The target was the H-type lectin domain-containing protein from Sporofaciens musculi.

Target sequence: MKKQYVQSGRASTQNVNGYFREIQITFPKAYKTIPTVVASLISVQTDSITVRLGCSVRDISTTGCKVYAMDPEGNITSQGYMITWIAVGEIN

Starting binder sequence: MLKKFKATYTVEFEYKGKKQTNETIIFTYGDENLEELIEMMVKLALADYGIGEDKYKLDIEIEELEEN

All structures and binding outcomes described here were predicted by computation, not measured.

## Variant 1: positions 9 and 13

With Tyr9→Leu and Phe13→Ile in its first strand, the binder ranked better than the starting design and became the current lead. Tyr9 had rested against target Ile42 and Phe13 against Val44, whereas Leu9 only grazed target Ser40, and Ile13 grazed Ile42 and Val44. The binder shifted, bringing its Tyr15 and Gln20 against target Val44. The smaller side chains may have allowed a better overall fit.

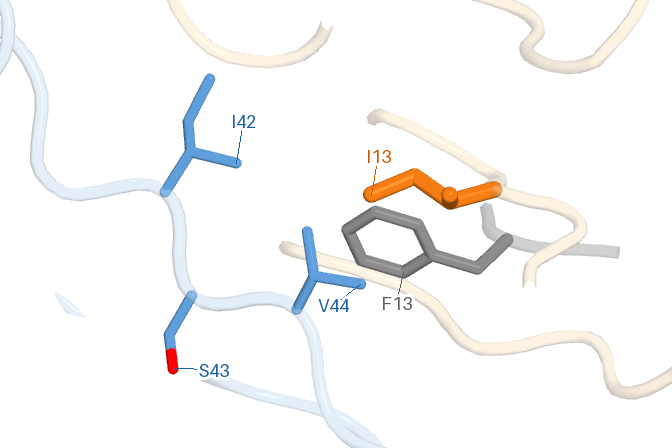
Phe13→Ile beside target Ile42, Ser43 and Val44, with the old side chain gray, the new one orange and target residues blue. Here and below, any dashes link polar atoms that lie close in one sampled model; a bond that most other predictions lack is treated as absent in the text.

## Variant 2: positions 20 and 24

Gln20→Asn and Thr24→Pro, in the second strand, ranked far worse than the current lead. Gln20 and Thr24 had hydrogen-bonded to the target backbone at Gln45 and Leu53, respectively, but the variant could not be placed reliably. Asparagine has a shorter reach, and proline lacks both threonine's hydroxyl and a backbone NH, so either could have disturbed the strand's attachment.

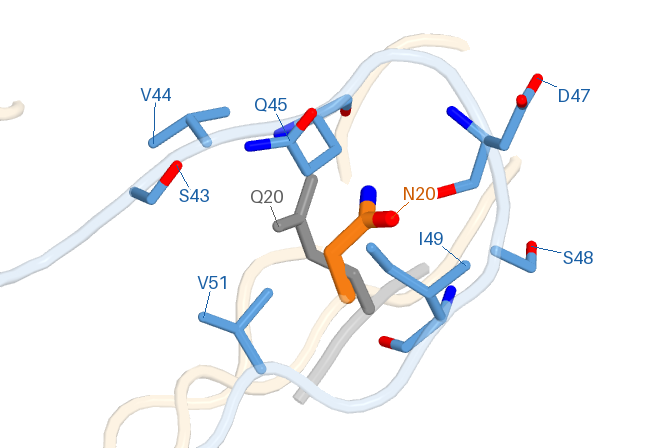
Gln20→Asn, overlaid on the earlier pose, near target Val44 and Gln45.

## Variant 3: positions 2 and 26

Leu2→Trp in the N-terminal loop and Ile26→Phe in the second strand gave a variant predicted to bind worse. Trp2 kept the contact with target Ile34 and added Pro35, while position 26 moved from target Ala39 and Ser40 to Val38 and Cys55. Binder Asp31 lost its backbone hydrogen bond to target Thr36, suggesting that accommodating the rings had a cost nearby.

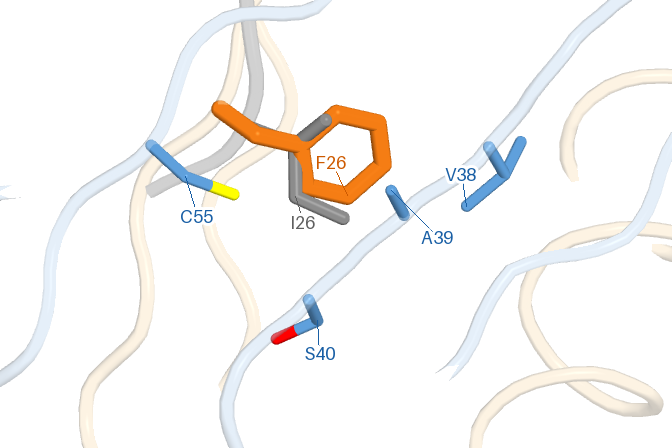
Ile26→Phe among target Val38, Ala39, Ser40 and Cys55.

## Variant 4: positions 41 and 49

The helix mutations Met41→Ala and Tyr49→Met ranked worse. Met41 had spread across target Val38, Ala39, Ser40, Thr84 and Ile86, of which alanine reached only Val38. Met49 retained tyrosine's contact with target Val44 and added Ile42. Lost packing at position 41 seemed the likelier cause, although the mutations were not tested separately.

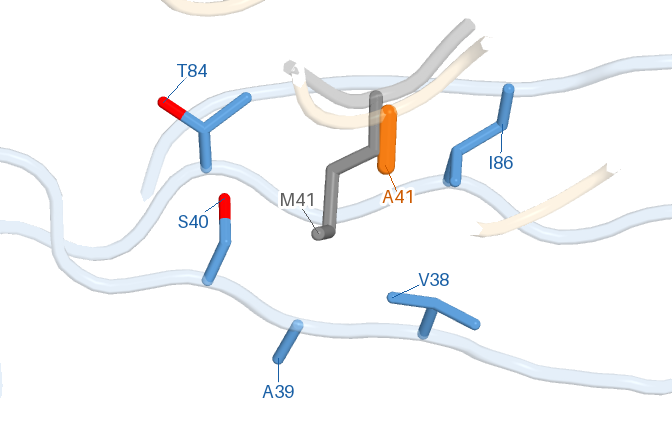
Met41→Ala facing target Val38, Ser40, Thr84 and Ile86.

## Variant 5: positions 19 and 22

Lys19→His and Asn22→Leu, in the second strand, left the ranking about the same and were not kept. Position 19 lost its backbone hydrogen bond to target Ser48. Leu22 only brushed target Ile42 and Ser43, where asparagine had packed and hydrogen-bonded, and binder Thr21 lost its backbone pairing. The contacts did not explain why these losses cost so little.

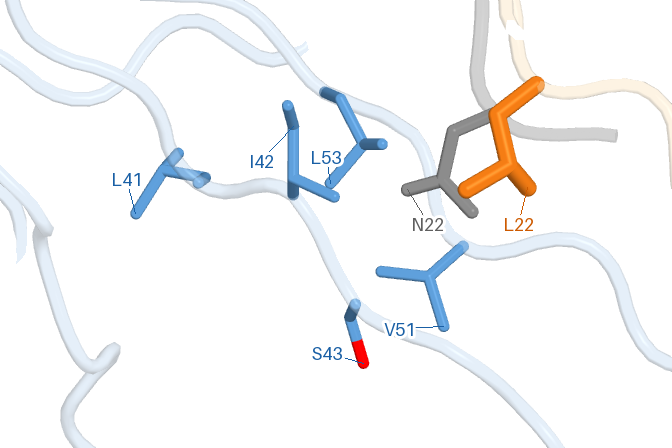
Asn22→Leu beside target Ile42 and Ser43.

## Variant 6: positions 27 and 30

By the model, Phe27→Trp and Gly30→Leu in the second strand made binding less likely. Trp27 preserved phenylalanine's backbone pairing with target Cys55 and Val57 and its packing against Ser56 and Met70, and also reached Gly54. Leu30 lay against target Thr36, which glycine had scarcely met. However, binder Ile38 lost target Val38, so the added bulk may have unsettled the helix.

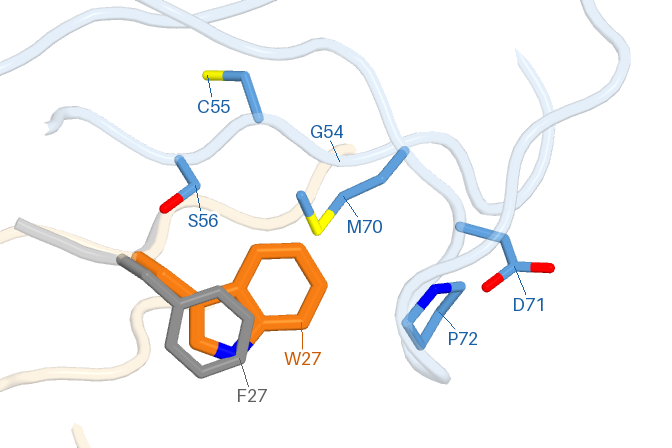
Phe27→Trp near target Gly54, Ser56 and Met70.

## Variant 7: positions 27 and 44

Phe27→Arg in the second strand, combined with Leu44→Met in the helix, ranked worse. Arg27 hydrogen-bonded to target Ser56 and Val57, but gave up phenylalanine's packing and backbone pairing, and the binder shifted. Its positive charge lay near target Arg58, probably an unfavorable arrangement. Met44 settled on target Ser8, which leucine had touched lightly along with Thr84 and Ile86.

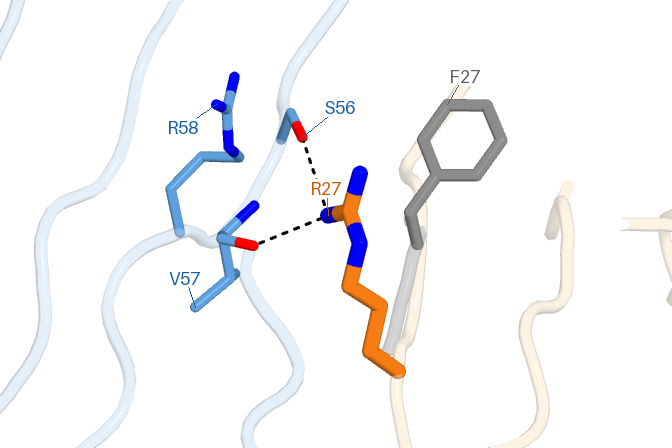
Phe27→Arg near target Ser56, Val57 and Arg58, with the old binder overlaid on the new pose.

## Variant 8: positions 2 and 20

A variant carrying Leu2→Ala in the N-terminal loop and Gln20→Glu in the second strand was predicted to bind better and became the current lead. Ala2 let go of target Ile34, while Glu20 exchanged contacts with target Val44 and Gln45 for a hydrogen bond to Ser48. Binder Tyr15 and Lys16 gained packing on the target loop around Asp47, which may have outweighed hydrogen bonds lost by binder Thr21 and Asn22.

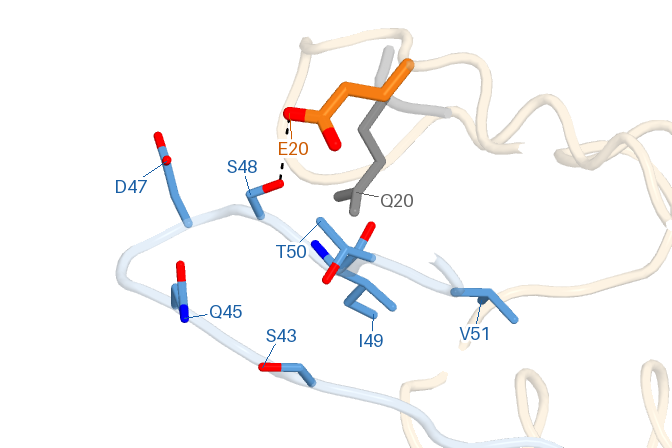
Gln20→Glu beside target Gln45, Asp47 and Ser48.

## Variant 9: positions 16, 24 and 40

Lys16→Asn in a loop, Thr24→Asp in the second strand and Met40→Leu in the helix together ranked worse. Position 16 lost target Asp47, while position 40 stayed on Ile86. Thr24 had engaged target Val51 through Gly54, but aspartate bonded instead to Ser40, Leu41 and Ile42. Drawing a charge into these partly hydrophobic surroundings may have cost more than the new hydrogen bonds repaid.

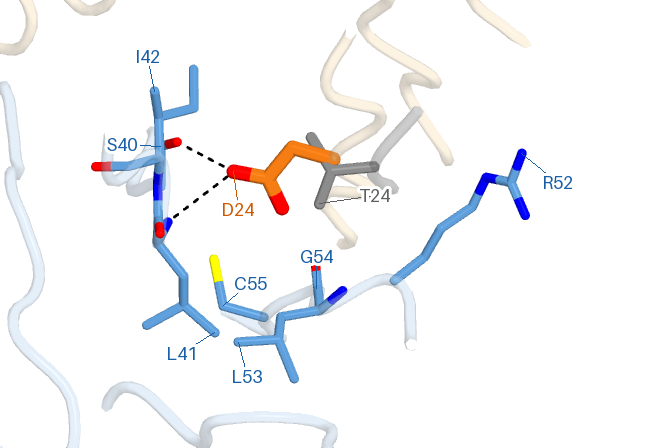
Thr24→Asp with target Ser40, Ile42, Leu53 and Gly54.

## Variant 10: positions 16 and 49

Predicted binding was far worse with Lys16→Glu in a loop and Tyr49→Leu in the helix. Lys16 had lain against target Asp47, and Tyr49 against target Val44 and Ile49; no dependable arrangement emerged for the variant. Glutamate may have repelled Asp47, and leucine may have lacked the aromatic ring's reach.

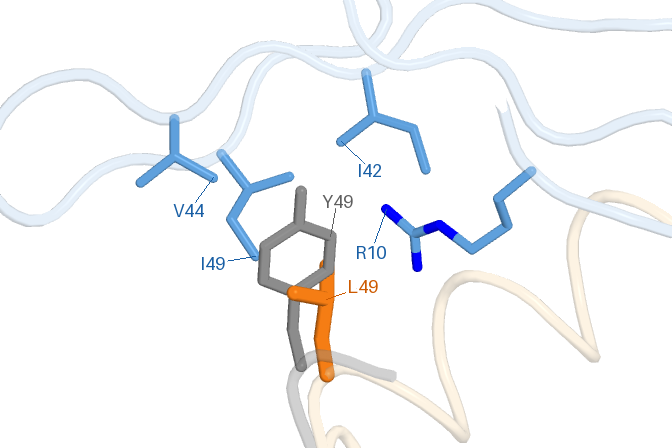
Tyr49→Leu, overlaid on the earlier pose, near target Val44 and Ile49.

## Variant 11: positions 28 and 41

Thr28→Trp in the second strand and Met41→Gly in the helix ranked far worse, leaving the binder's position uncertain. Thr28 had hydrogen-bonded to the backbone of target Val37 and touched Val57, a site perhaps too tight for tryptophan. Glycine removed the side chain that bridged target Val38 and Ile86, and it also tends to destabilize helices.

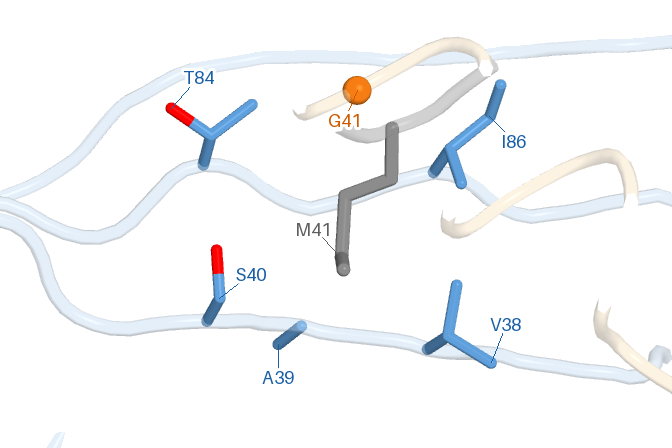
Met41→Gly, overlaid on the earlier pose, facing target Val38, Thr84 and Ile86.

## Variant 12: positions 24, 34 and 37

Thr24→Val in the second strand, with Leu34→Val and Leu37→Ala in the helix, made binding more likely by the model, and this variant became the current lead. Valine, shaped like threonine but nonpolar, traded the hydrogen bonds at position 24 for packing on target Leu53. Val34 met target Thr36 more firmly than leucine had, while Ala37 kept Val38 but released Thr36, Ile86 and Val88.

Binder Thr21 regained backbone pairing with target Ile49, although binder Tyr15 and Lys16 left target Asp47. Smaller helix side chains may have let strand and helix seat better together, but no single mutation could be credited.

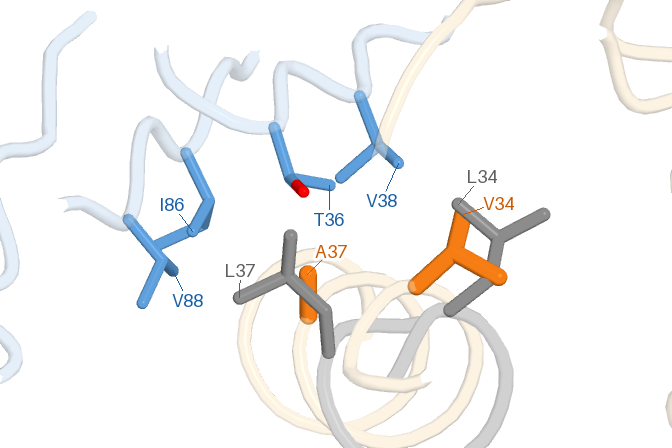
Leu37→Ala and Leu34→Val near target Thr36, Val38, Ile86 and Val88.

## Variant 13: positions 27 and 29

The second-strand mutations Phe27→Leu and Tyr29→Ala ranked far worse. In the current lead, Phe27 lay on target Ser56 while pairing with Cys55 and Val57, and Tyr29 covered target Ile60. The model could not place the variant with confidence, suggesting that one or both rings helped anchor this end of the strand.

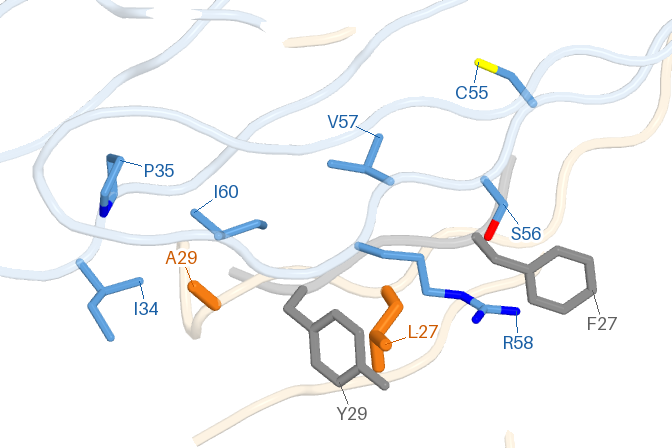
Phe27→Leu and Tyr29→Ala, overlaid on the earlier pose, near target Ser56, Val57 and Ile60.

## Variant 14: positions 23 and 24

With Glu23→Asp and Val24→Leu in the middle of its second strand, the binder was predicted to bind far worse and had no well-defined placement. Glu23 had formed a salt bridge with target Arg52 and backbone pairs with Val51 and Leu53. Aspartate kept the charge but may have fallen short, while leucine, larger and less strand-favoring than valine, may have fitted poorly against target Leu53.

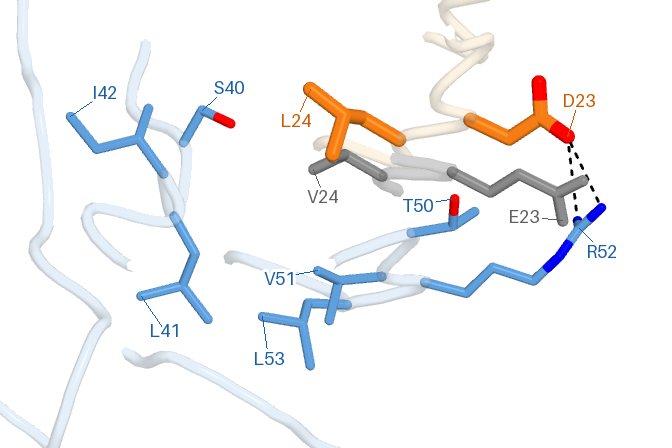
Glu23→Asp and Val24→Leu beside target Val51, Arg52 and Leu53.

## Variant 15: positions 20, 26 and 29

Glu20→Phe, Ile26→Pro and Tyr29→Leu, all in the second strand, ranked far worse and yielded no trustworthy complex. Phenylalanine could not replace the hydrogen bond from Glu20 to target Thr46. Proline probably distorted the strand where Ile26 had met target Ser40, and leucine removed the ring that had rested on target Ile60.

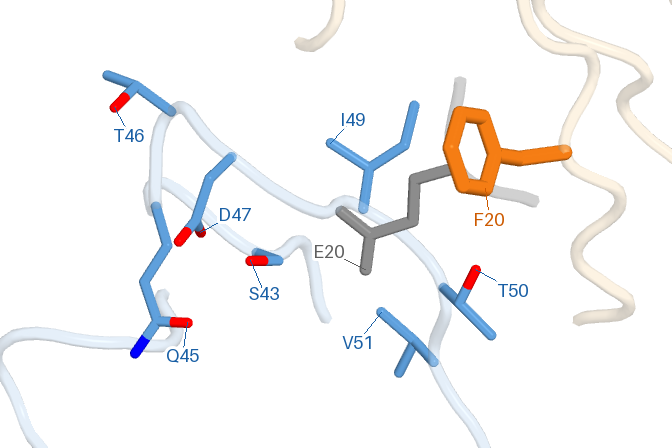
Glu20→Phe near target Gln45, Thr46 and Val51.

## Variant 16: positions 29 and 40

Tyr29→Met in the second strand and Met40→Thr in the helix made binding far less likely by the model. Whereas tyrosine had packed against target Ile60, methionine only skimmed it and Pro35 through Val37. Thr40 kept target Ile86 but lost Val6. Looser packing at both sites, and threonine's weak preference for helices, may have contributed.

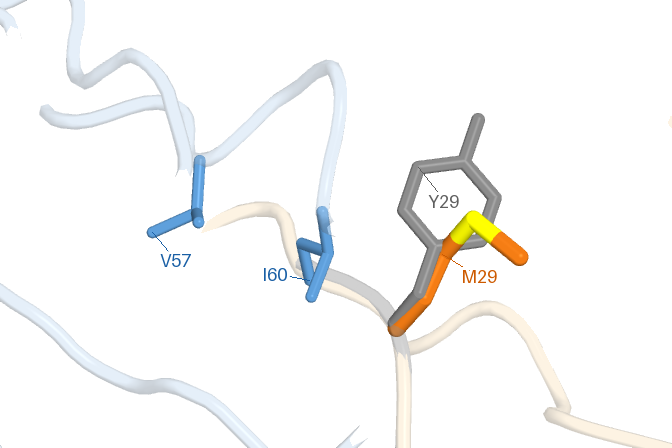
Tyr29→Met beside target Val57 and Ile60.

## Variant 17: positions 19, 31 and 34

Lys19→Leu in the second strand, Asp31→Glu in the following loop and Val34→Asp in the helix ranked far worse, with no reliable binding geometry. Lys19 had made only glancing contacts, and Asp31 had bonded to target Thr36 through its backbone. Val34 had packed against that threonine, making a charge at this position a plausible, though unproven, cause.

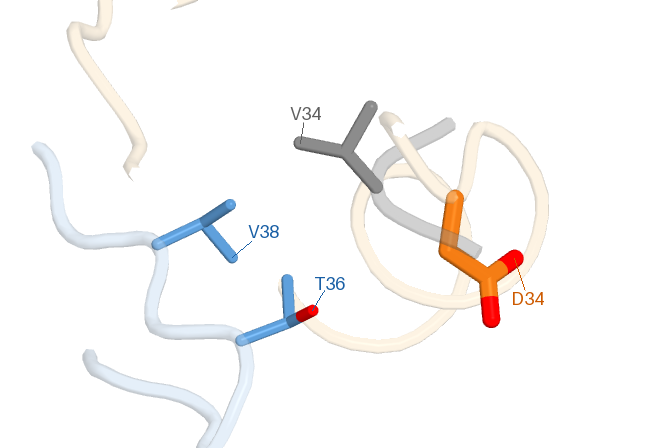
Val34→Asp, overlaid on the earlier pose, near target Thr36 and Val38.

## Variant 18: positions 18, 44 and 46

Combining Lys18→Arg in the second strand with Leu44→Ala and Leu46→Asp in the helix gave far worse predicted binding and an uncertain placement. Lys18 had hardly reached target Asp47 and Ser48, but Leu44 had covered target Ile86, and Leu46 target Ile42. Shortening one leucine and replacing the other with a charge probably undermined the helix's hydrophobic face.

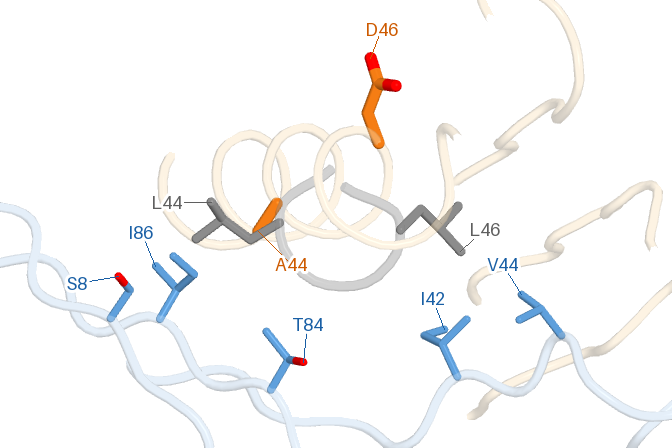
Leu44→Ala and Leu46→Asp, overlaid on the earlier pose, near target Ile42 and Ile86.

## The final design and the target's preferences

Variant 12 was the best overall and ranked far better than the starting design. It carried Leu2→Ala, Tyr9→Leu, Phe13→Ile, Gln20→Glu, Thr24→Val, Leu34→Val and Leu37→Ala.

Final binder sequence: MAKKFKATLTVEIEYKGKKETNEVIIFTYGDENVEEAIEMMVKLALADYGIGEDKYKLDIEIEELEEN

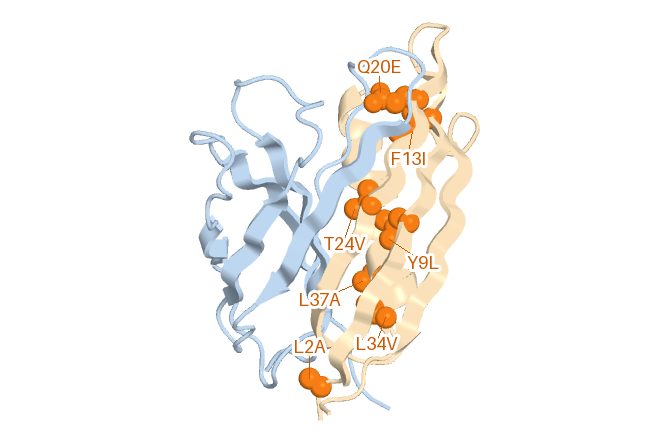
The final complex, with the target pale blue, the binder pale orange and side chains that differ from the start as orange spheres.

The predictions favored a binder strand whose positions 21, 23, 25 and 27 paired with the target backbone from Ile49 to Val57. Along it, they preferred glutamate at 20 to bond with the target loop, glutamate at 23 to reach target Arg52, a compact valine at 24, and the rings of Phe27 and Tyr29 against target Ser56 and Ile60.

They also favored a helix with a hydrophobic face: small side chains at 34 and 37, long methionines at 40 and 41, leucines at 44 and 46, and tyrosine at 49. These covered target Val38, Ile42, Val44 and Ile86, while binder Asp48 formed a salt bridge with target Arg10.

Because the mutations came in groups, each individual preference remained an inference. On that basis, the predictions argued against proline in the pairing strand, extra bulk at 24, 26 or 27, loss of the rings at 27, 29 or 49, shortening Met41, aspartate at 24, 34 or 46, and like charges beside target Asp47 or Arg58.